# Antibody Fv variants against a DM2 domain-containing protein

Target, DM2 domain-containing protein: MKPLPVSPALKKFVGAPEVSRPEAVKKIWDHIKSNNLQNPANKREIRCDDKLKSIFDGKETVGMMEIAELKACGILDKENSHI

Starting Fv, with the heavy chain (HC) and light chain (LC) each numbered sequentially: VH: EVQLVQSGAEVKKPGESLKISCKASGYTFTSSSLGWVRQMPGKGLEWMGIIWPRDSDTRYSPSFQGQVTISADKSISTAYLQWSSLKASDTAMYYCARLDKKLPGLFYWGQGTLVTVSS VL: DIQMTQSPSSLSASVGDRVTITCQASQDELSYLNWYQQKPGKAPKLLIYDASKLQTGVPSRFSGSGSGTDFTLTISSLQPEDIATYYCQQVDEYLIVTFGQGTKVEIK

Computed backbone of the complex, before any changes:
Amino acid sequence: MKPLPVSPALKKFVGAPEVSRPEAVKKIWDHIKSNNLQNPANKREIRCDDKLKSIFDGKETVGMMEIAELKACGILDKENSHI
Amino acid sequence: EVQLVQSGAEVKKPGESLKISCKASGYTFTSSSLGWVRQMPGKGLEWMGIIWPRDSDTRYSPSFQGQVTISADKSISTAYLQWSSLKASDTAMYYCARLDKKLPGLFYWGQGTLVTVSS
Amino acid sequence: DIQMTQSPSSLSASVGDRVTITCQASQDELSYLNWYQQKPGKAPKLLIYDASKLQTGVPSRFSGSGSGTDFTLTISSLQPEDIATYYCQQVDEYLIVTFGQGTKVEIK
Repeated sequence: MKPLPVSPALKKFVGAPEVSRPEAVKKIWDHIKSNNLQNPANKREIRCDDKLKSIFDGKETVGMMEIAELKACGILDKENSHI
Repeated sequence: EVQLVQSGAEVKKPGESLKISCKASGYTFTSSSLGWVRQMPGKGLEWMGIIWPRDSDTRYSPSFQGQVTISADKSISTAYLQWSSLKASDTAMYYCARLDKKLPGLFYWGQGTLVTVSS
Repeated sequence: DIQMTQSPSSLSASVGDRVTITCQASQDELSYLNWYQQKPGKAPKLLIYDASKLQTGVPSRFSGSGSGTDFTLTISSLQPEDIATYYCQQVDEYLIVTFGQGTKVEIK
């Protein structure tokens, strides 16, 4: 998998200017699990902390498939959102 | 409305290359991912891998990593499955299918492409 | 890696019978569970998504249930047009997709 350019928020989160899709998704899930961010009543729903809000455009919650879509789109940043 | 139309049946010999296609219509090609499924004669469904056409990112099932190439040309809304050197064991029906973003499931399937590899 | 085991591998039943097919995941992981019907010579068709939700146009005699590692597809009253092979499918948080091996359903 080729590394892809990442948004400023994702760059800060992963600590690199480019990251492969599997690496980005893995780092996000490692963060979710180590900080117990899954809603215990619905493990598919993630309660965003400040770091995840910066990646997911300020959202309070994200679904497991939104995390996958982030990787599929490559970037969720302000340039993509203003389109 | 949503349609996935695959290329026609293929009869090949071992060692030959092959590229089959899946042309999408009725939706924005770059807004969804698309996967490939193999079904060997008389056998079940096997997931091969997925592509995100927006950036051509791919993910292969471990059994198919290095065995095939999945690609897309977003200018013509078409995904491809490709072999550099076919084996007799590649004889199968191959389906493309669209994965729904919000409720992960294969809601739309192509009609299938039969590939026969024999001496 | 998650493995999906369906039971039985095949079954034969009479029109009107209640048919039950089970699907067991090797691990309890974060995922979505779907069911597909494939009639001979045709592409598979989605029946049930997210364990229990009926796809549009699917007859109400089909239902899905279960959670964790154990899932069930039920046909409350088998009809001749239900002759098919049925597959369960799991999609995990990394978009790794796994199919069960299939259950062939025949009349009689």

All structures and binding effects described here were predicted by computation, and none were measured.

## The contacts at target R21, W29 and R44

Variant 1 replaced D with Y at HC position 57 and L with M at LC position 30. In the starting design, the first template, HC D57 lay against target M1 and formed a salt bridge with R21, while LC L30 touched target W29, K43, R44 and M64. Predicted binding was about level, and the template was kept.

The Fv settled in a different position. HC Y57 gave up the salt bridge but touched target M1, R21 and P22, and LC M30 retained only W29 and K43. The ring's added surface may have offset losses here and elsewhere.

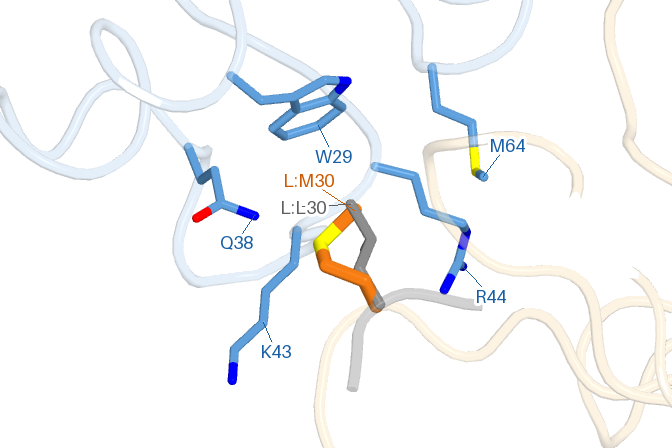
L to M at LC position 30 near target W29, Q38, K43, R44 and M64, with the old side chain in gray, the new one in orange and target residues in blue. Dashes in these pictures mark polar contacts in a single prediction; some don't hold up in repeat predictions, and the text doesn't count them.

Variant 2 changed D to E at LC position 50 and D to V at LC position 92. LC D50 had a salt bridge to target R44, whereas LC D92 only grazed M64. Predicted binding worsened sharply, and the complex could not be modelled reliably. A longer acid might fit R44 poorly, but the two replacements could not be separated.

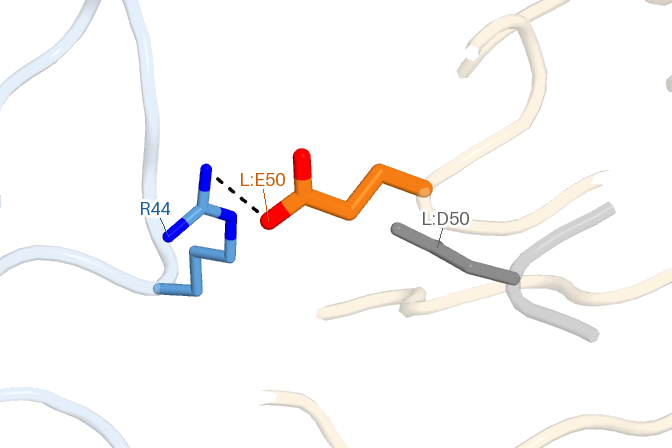
D to E at LC position 50, beside target R44.

Variant 3 changed E to K at LC position 93, where the glutamate rested against target W29 and M64 and paired with K33. Taken on its own, the charge reversal appeared binding-neutral in the prediction, so the template stayed.

LC K93 still reached target W29 and M64, despite the nearby positive charge of K33, although LC L30 lost touch with W29 and R44. This suggested that the long aliphatic stem shared by glutamate and lysine mattered more than the charge at its tip.

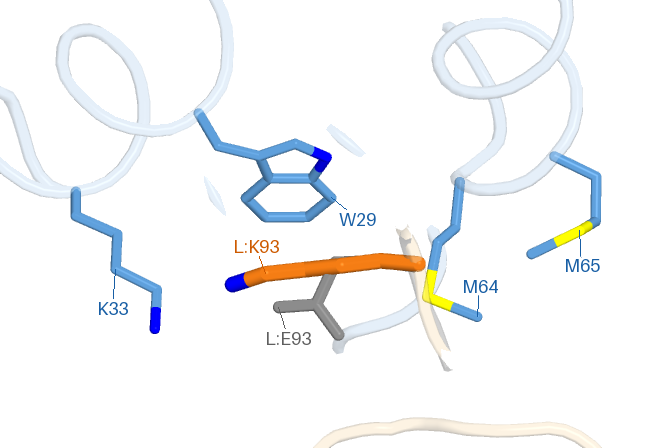
E to K at LC position 93, with target W29, K33, M64 and M65.

Variant 4 changed W to R at HC position 52 and D to F at HC position 57. HC W52 lay against target R21 and A72, and HC D57 touched M1 and paired with R21. Placed in the template, the replacements shifted predicted binding unfavorably, leaving no dependable model of the complex. Removing an acid and adding a positive charge beside target R21 may have caused repulsion.

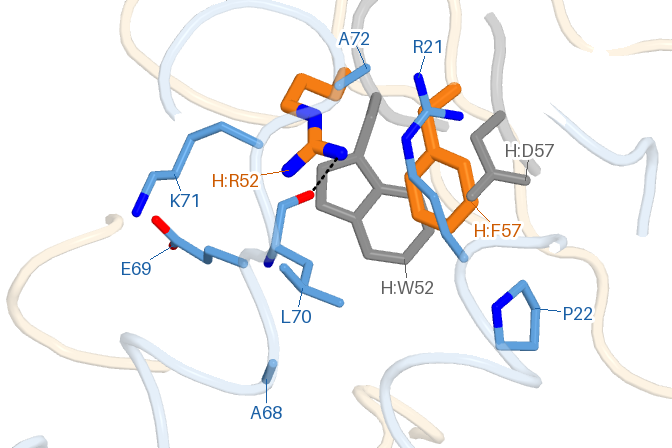
W to R at HC position 52 and D to F at HC position 57, near target R21, P22 and A68 through A72.

Variant 5 changed E to D at LC position 93, shortening the side chain that met target W29, M64 and K33. Predicted binding fell far below the template's, and the Fv's placement became uncertain. Since lysine had been tolerated, length was the likelier issue: aspartate kept the charge but offered less nonpolar stem to W29 and M64.

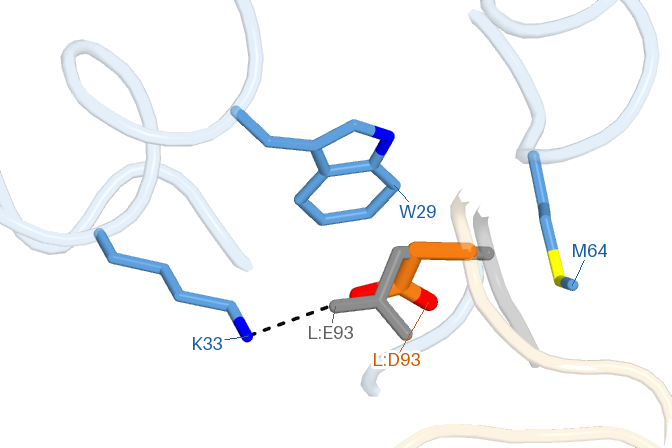
E to D at LC position 93, with target W29, K33 and M64.

## LC CDR3 and the surrounding loops

Variant 6 changed Y to D at LC position 94, whose ring lay across target V25, K26 and W29. The predicted verdict was weaker binding, with no trustworthy bound structure. A small charged group probably could not cover this largely nonpolar helix surface, even with target K26 available as a partner.

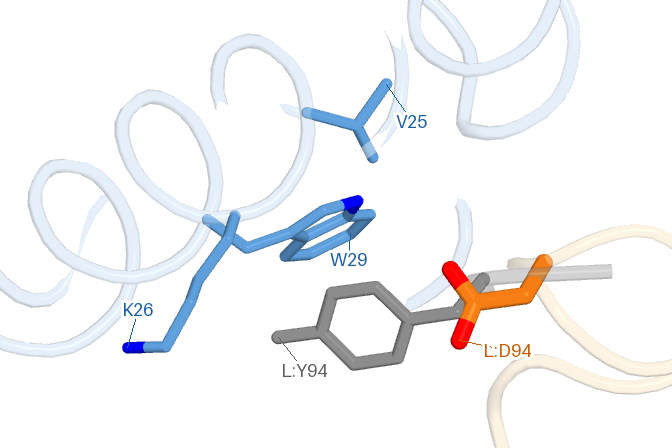
Y to D at LC position 94, beside target V25, K26 and W29.

Variant 7 changed D to V at HC position 55 and Y to K at LC position 94. HC D55 skimmed target K71 through G74, while LC Y94 covered V25, K26 and W29. Together, the replacements appeared to disfavor binding, and the predicted arrangement was unreliable. Losing the ring again was a plausible cause, though the HC replacement could also have contributed.

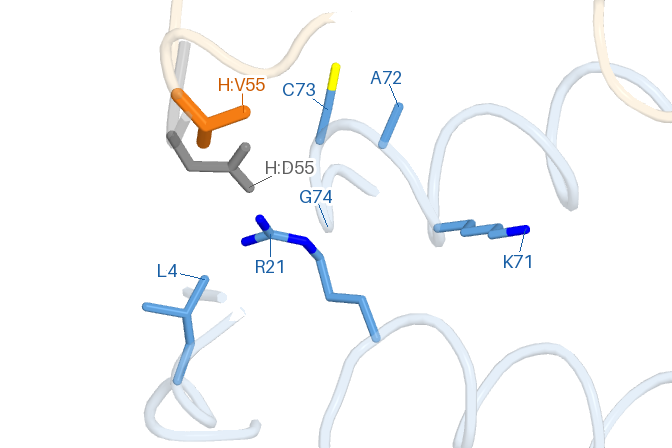
D to V at HC position 55, near target L4, R21 and K71 through G74.

Variant 8 changed W to F at HC position 52 and Y to W at LC position 32. HC W52 touched target R21 and A72, and LC Y32 touched R44, M64 and M65. These replacements moved predicted binding downward and gave no credible complex. Both kept an aromatic ring, so ring size or hydrogen bonding may have mattered at either site.

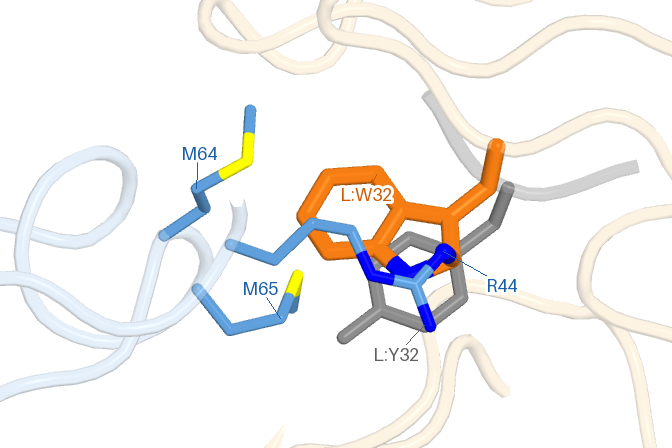
Y to W at LC position 32, with target R44, M64 and M65.

Variant 9 changed only D to I at LC position 92, a residue with just a glancing contact to target M64. Predicted binding dropped steeply, and no clear binding mode emerged. So faint a contact did not explain the loss. The aspartate may have supported the loop's shape in a way that branched, nonpolar isoleucine and valine could not.

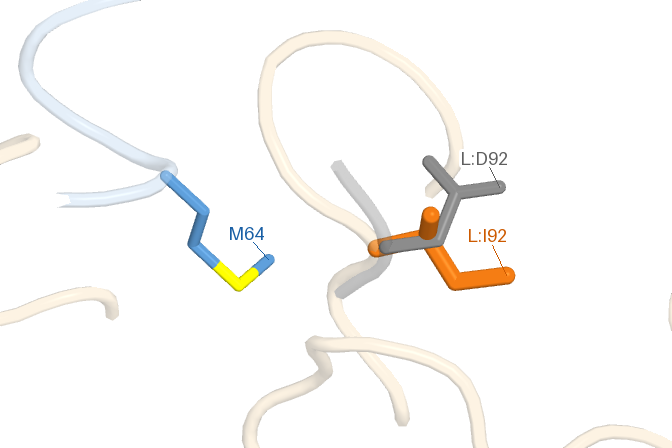
D to I at LC position 92 near target M64, with the variant superimposed on the template's pose.

Variant 10 changed Y to S at LC position 32 and L to F at LC position 95. LC Y32 met target R44, M64 and M65, and LC L95 met M65 and A68. Predicted binding worsened, and the docking was uncertain. Serine may have left a gap beside the target's methionines, or phenylalanine may have crowded its helix.

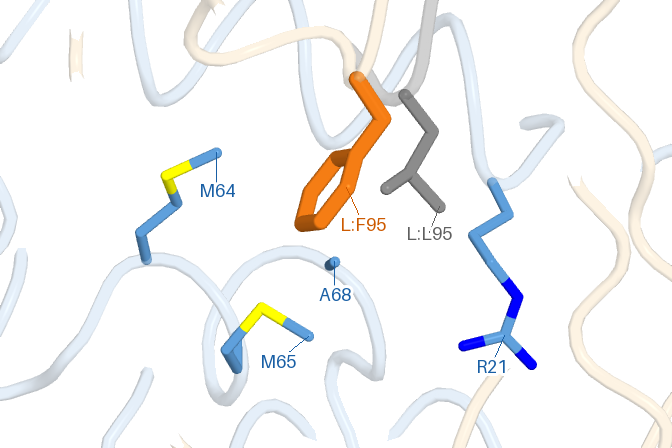
L to F at LC position 95, with target R21, M64, M65 and A68.

Variant 11 changed D to E at HC position 57, the contact to target M1 and R21, and D to I at LC position 92, at the fringe of M64. The pair was predicted to disfavor binding strongly and yielded no reliable structure. The isoleucine alone had already produced a large loss, so little could be learned about the glutamate.

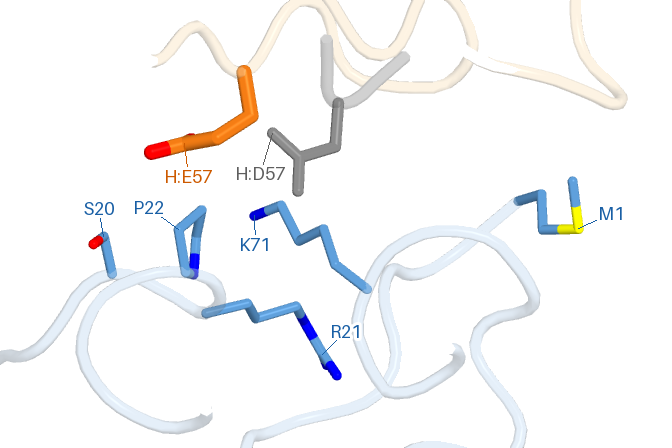
D to E at HC position 57, near target M1, S20, R21, P22 and K71.

## Around target M65 and E69

Variant 12 changed L to F at HC position 99, in CDR3, where leucine had no consistent contact with the target. The replacement shifted predicted binding strongly in the favorable direction, and this variant became the template.

HC F99 reached target M65, and the Fv repositioned. HC S33 gained backbone and side-chain hydrogen bonds to target E69, and HC W52 also hydrogen-bonded to E69. Close contacts were lost between HC W52 and target A72, HC D57 and target R21, and HC K101 and target E69. Methionine sits well against aromatic rings, so the larger side chain probably filled space beside M65 and seated the HC better around E69.

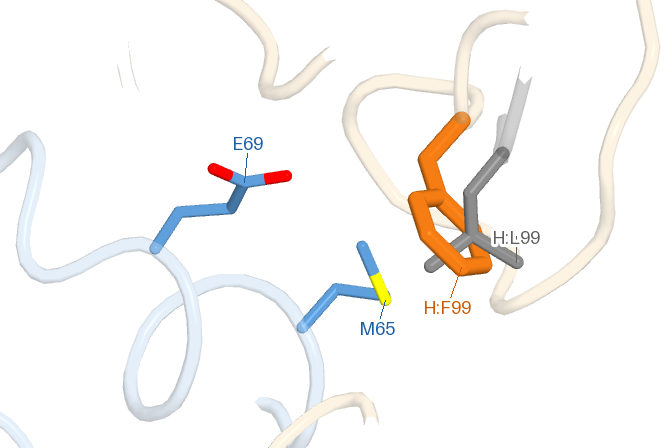
L to F at HC position 99, with target M65 and E69.

Variant 13 changed L to I at LC position 30 and L to E at LC position 95. In the new template, LC L30 touched target W29 and M64, and LC L95 touched M65 and A68. Predicted binding was far down, with no dependable placement of the Fv. The new acid may have repelled target E69, although isoleucine's different branching could also have been responsible.

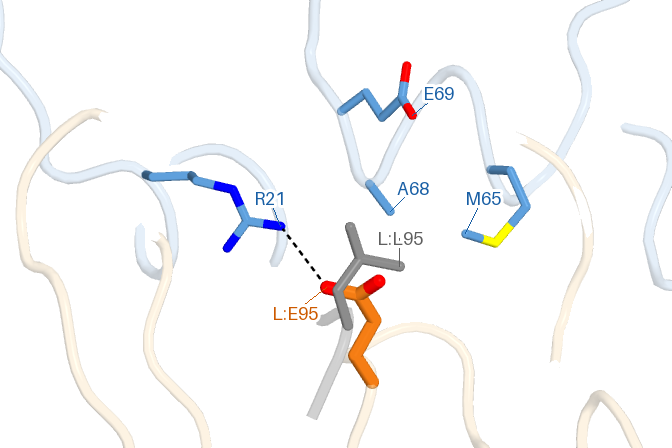
L to E at LC position 95, with target R21, M65, A68 and E69.

Variant 14 changed Y to D at LC position 32 and Y to W at LC position 94. LC Y32 lay against target R44 and M64, and LC Y94 against P22, V25 and K26. Binding worsened in the prediction.

LC W94 preserved the tyrosine's contacts, but LC D32 made no lasting contact, and neighboring LC S31 lost its backbone hydrogen bond to target R44. This pointed toward the missing ring at position 32, without isolating it.

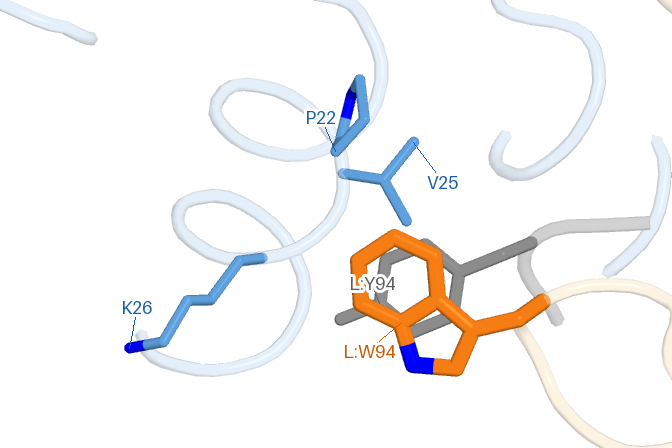
Y to W at LC position 94, beside target P22, V25 and K26.

Variant 15 changed R to G at HC position 54 and L to K at LC position 95. HC R54 had a salt bridge with target D77, and LC L95 touched M65 and A68. The combination appeared binding-neutral in the prediction and was not carried forward.

As the Fv moved, HC G54 had no stable contact and HC F99 left target M65. LC K95 touched target A68 and formed a salt bridge with E69, which may have compensated.

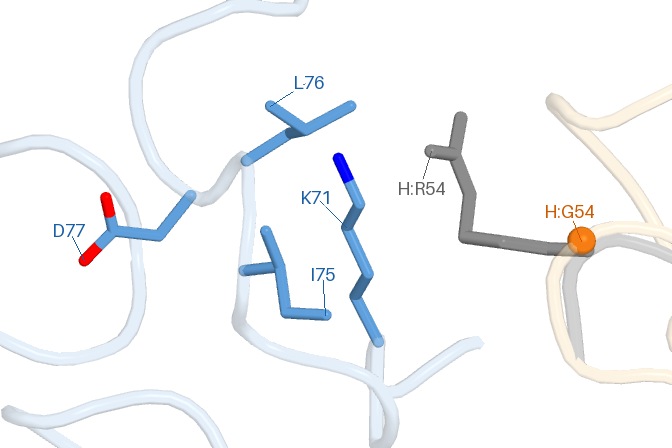
R to G at HC position 54, near target K71, I75, L76 and D77.

Variant 16 changed S to K at HC position 33, where serine hydrogen-bonded to target E69. Placed in the template, lysine shifted predicted binding unfavorably.

HC K33 did form a salt bridge with target E69, but the hydrogen bonds from HC positions 33 and 52 disappeared, and HC K102 approached the like-charged target K59. The compact hydrogen-bond network apparently suited E69 better than a long, flexible cation at this position.

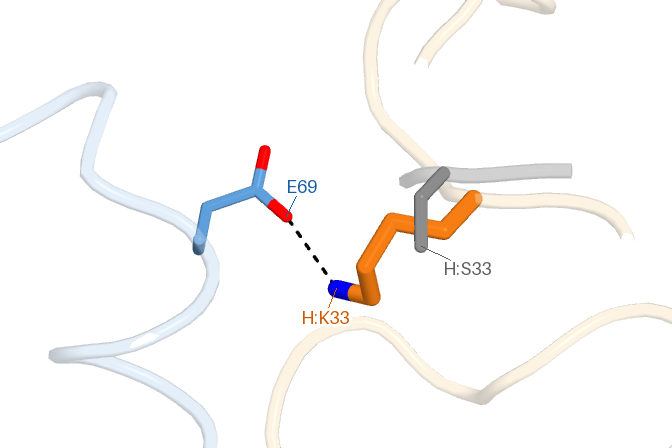
S to K at HC position 33, beside target E69.

## The LC side, from target P22 to M64

Variant 17 changed S to N at LC position 31 and Y to E at LC position 94. LC S31 had a backbone hydrogen bond to target R44, and LC Y94 covered P22, V25 and K26. Predicted binding was down against the template.

LC N31 no longer held the target, and LC E94 only brushed the tyrosine's former partners. Either loss could have mattered, though the result matched those of the other charged replacements at position 94.

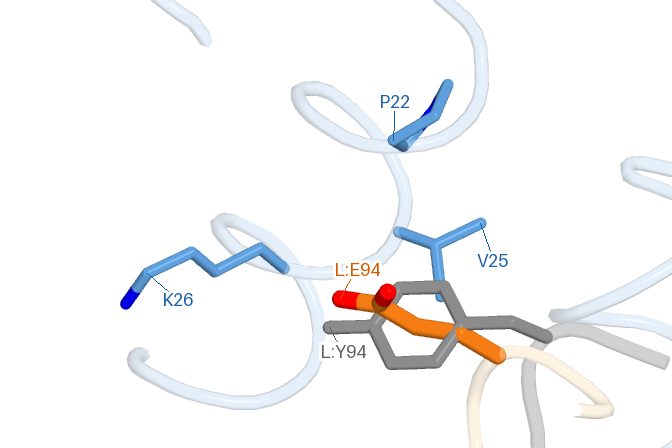
Y to E at LC position 94, with target P22, V25 and K26.

Variant 18 changed F to A at HC position 107 and E to K at LC position 93. HC F107 had no regular target contact, while LC E93 rested against target W29 and M64. Predicted binding improved, and both replacements were kept.

LC K93 retained those contacts, and HC A107 likewise stayed off the target. LC L30 regained target K43 and R44, and LC Y32 regained M65. The smaller HC residue may have let the loops settle differently, but it was never tested alone, and the lysine had been neutral only in the earlier template. Neither could be given the credit.

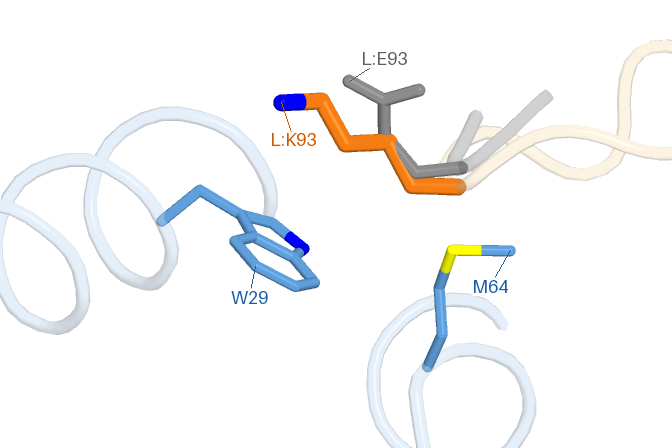
E to K at LC position 93, with target W29 and M64.

## The interface as a whole

Variant 18 was the best design overall, with a confidently modelled interface and far better predicted binding than the start. It carried L to F at HC position 99, F to A at HC position 107 and E to K at LC position 93.

Final sequence: VH: EVQLVQSGAEVKKPGESLKISCKASGYTFTSSSLGWVRQMPGKGLEWMGIIWPRDSDTRYSPSFQGQVTISADKSISTAYLQWSSLKASDTAMYYCARFDKKLPGLAYWGQGTLVTVSS VL: DIQMTQSPSSLSASVGDRVTITCQASQDELSYLNWYQQKPGKAPKLLIYDASKLQTGVPSRFSGSGSGTDFTLTISSLQPEDIATYYCQQVDKYLIVTFGQGTKVEIK

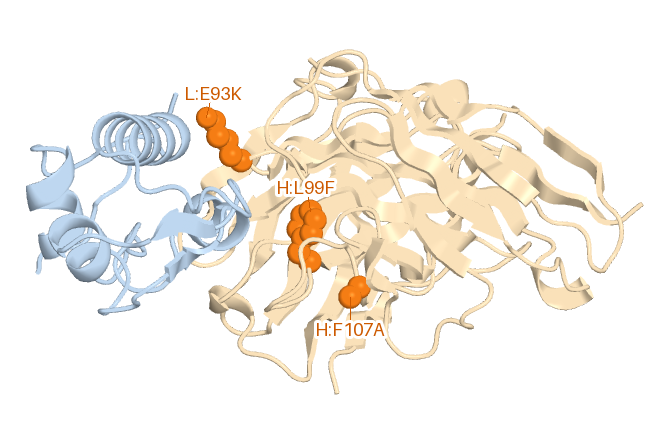
The final complex, with the target in pale blue, the Fv in pale orange and side chains that differ from the start as orange spheres.

The predictions favored nonpolar cover for target W29, M64 and M65. Phenylalanine at HC position 99 gave the clearest gain, joining HC P104 and LC Y32, V91 and L95 around M65. LC L30 and a long side chain of either charge at LC position 93 covered W29 and M64, while the ring of LC Y94 covered P22 and V25.

Polar contacts surrounded this patch in the final model. Target E69 took hydrogen bonds from the small HC S33 and from HC W52. Target R21 paired with HC D55 and D57, R44 with LC D50 and the backbone of LC S31, and D77 with framework HC K74.

The predictions argued against aspartate at LC position 93 or 94, isoleucine in place of LC D92, and lysine at HC position 33. Less directly, because they came from paired replacements, they discouraged changing HC W52 or LC Y32, or putting an acid at LC position 95. Overall, they favored side chains that fitted the target's surface and preserved its hydrogen bonds over those that merely offered a complementary charge.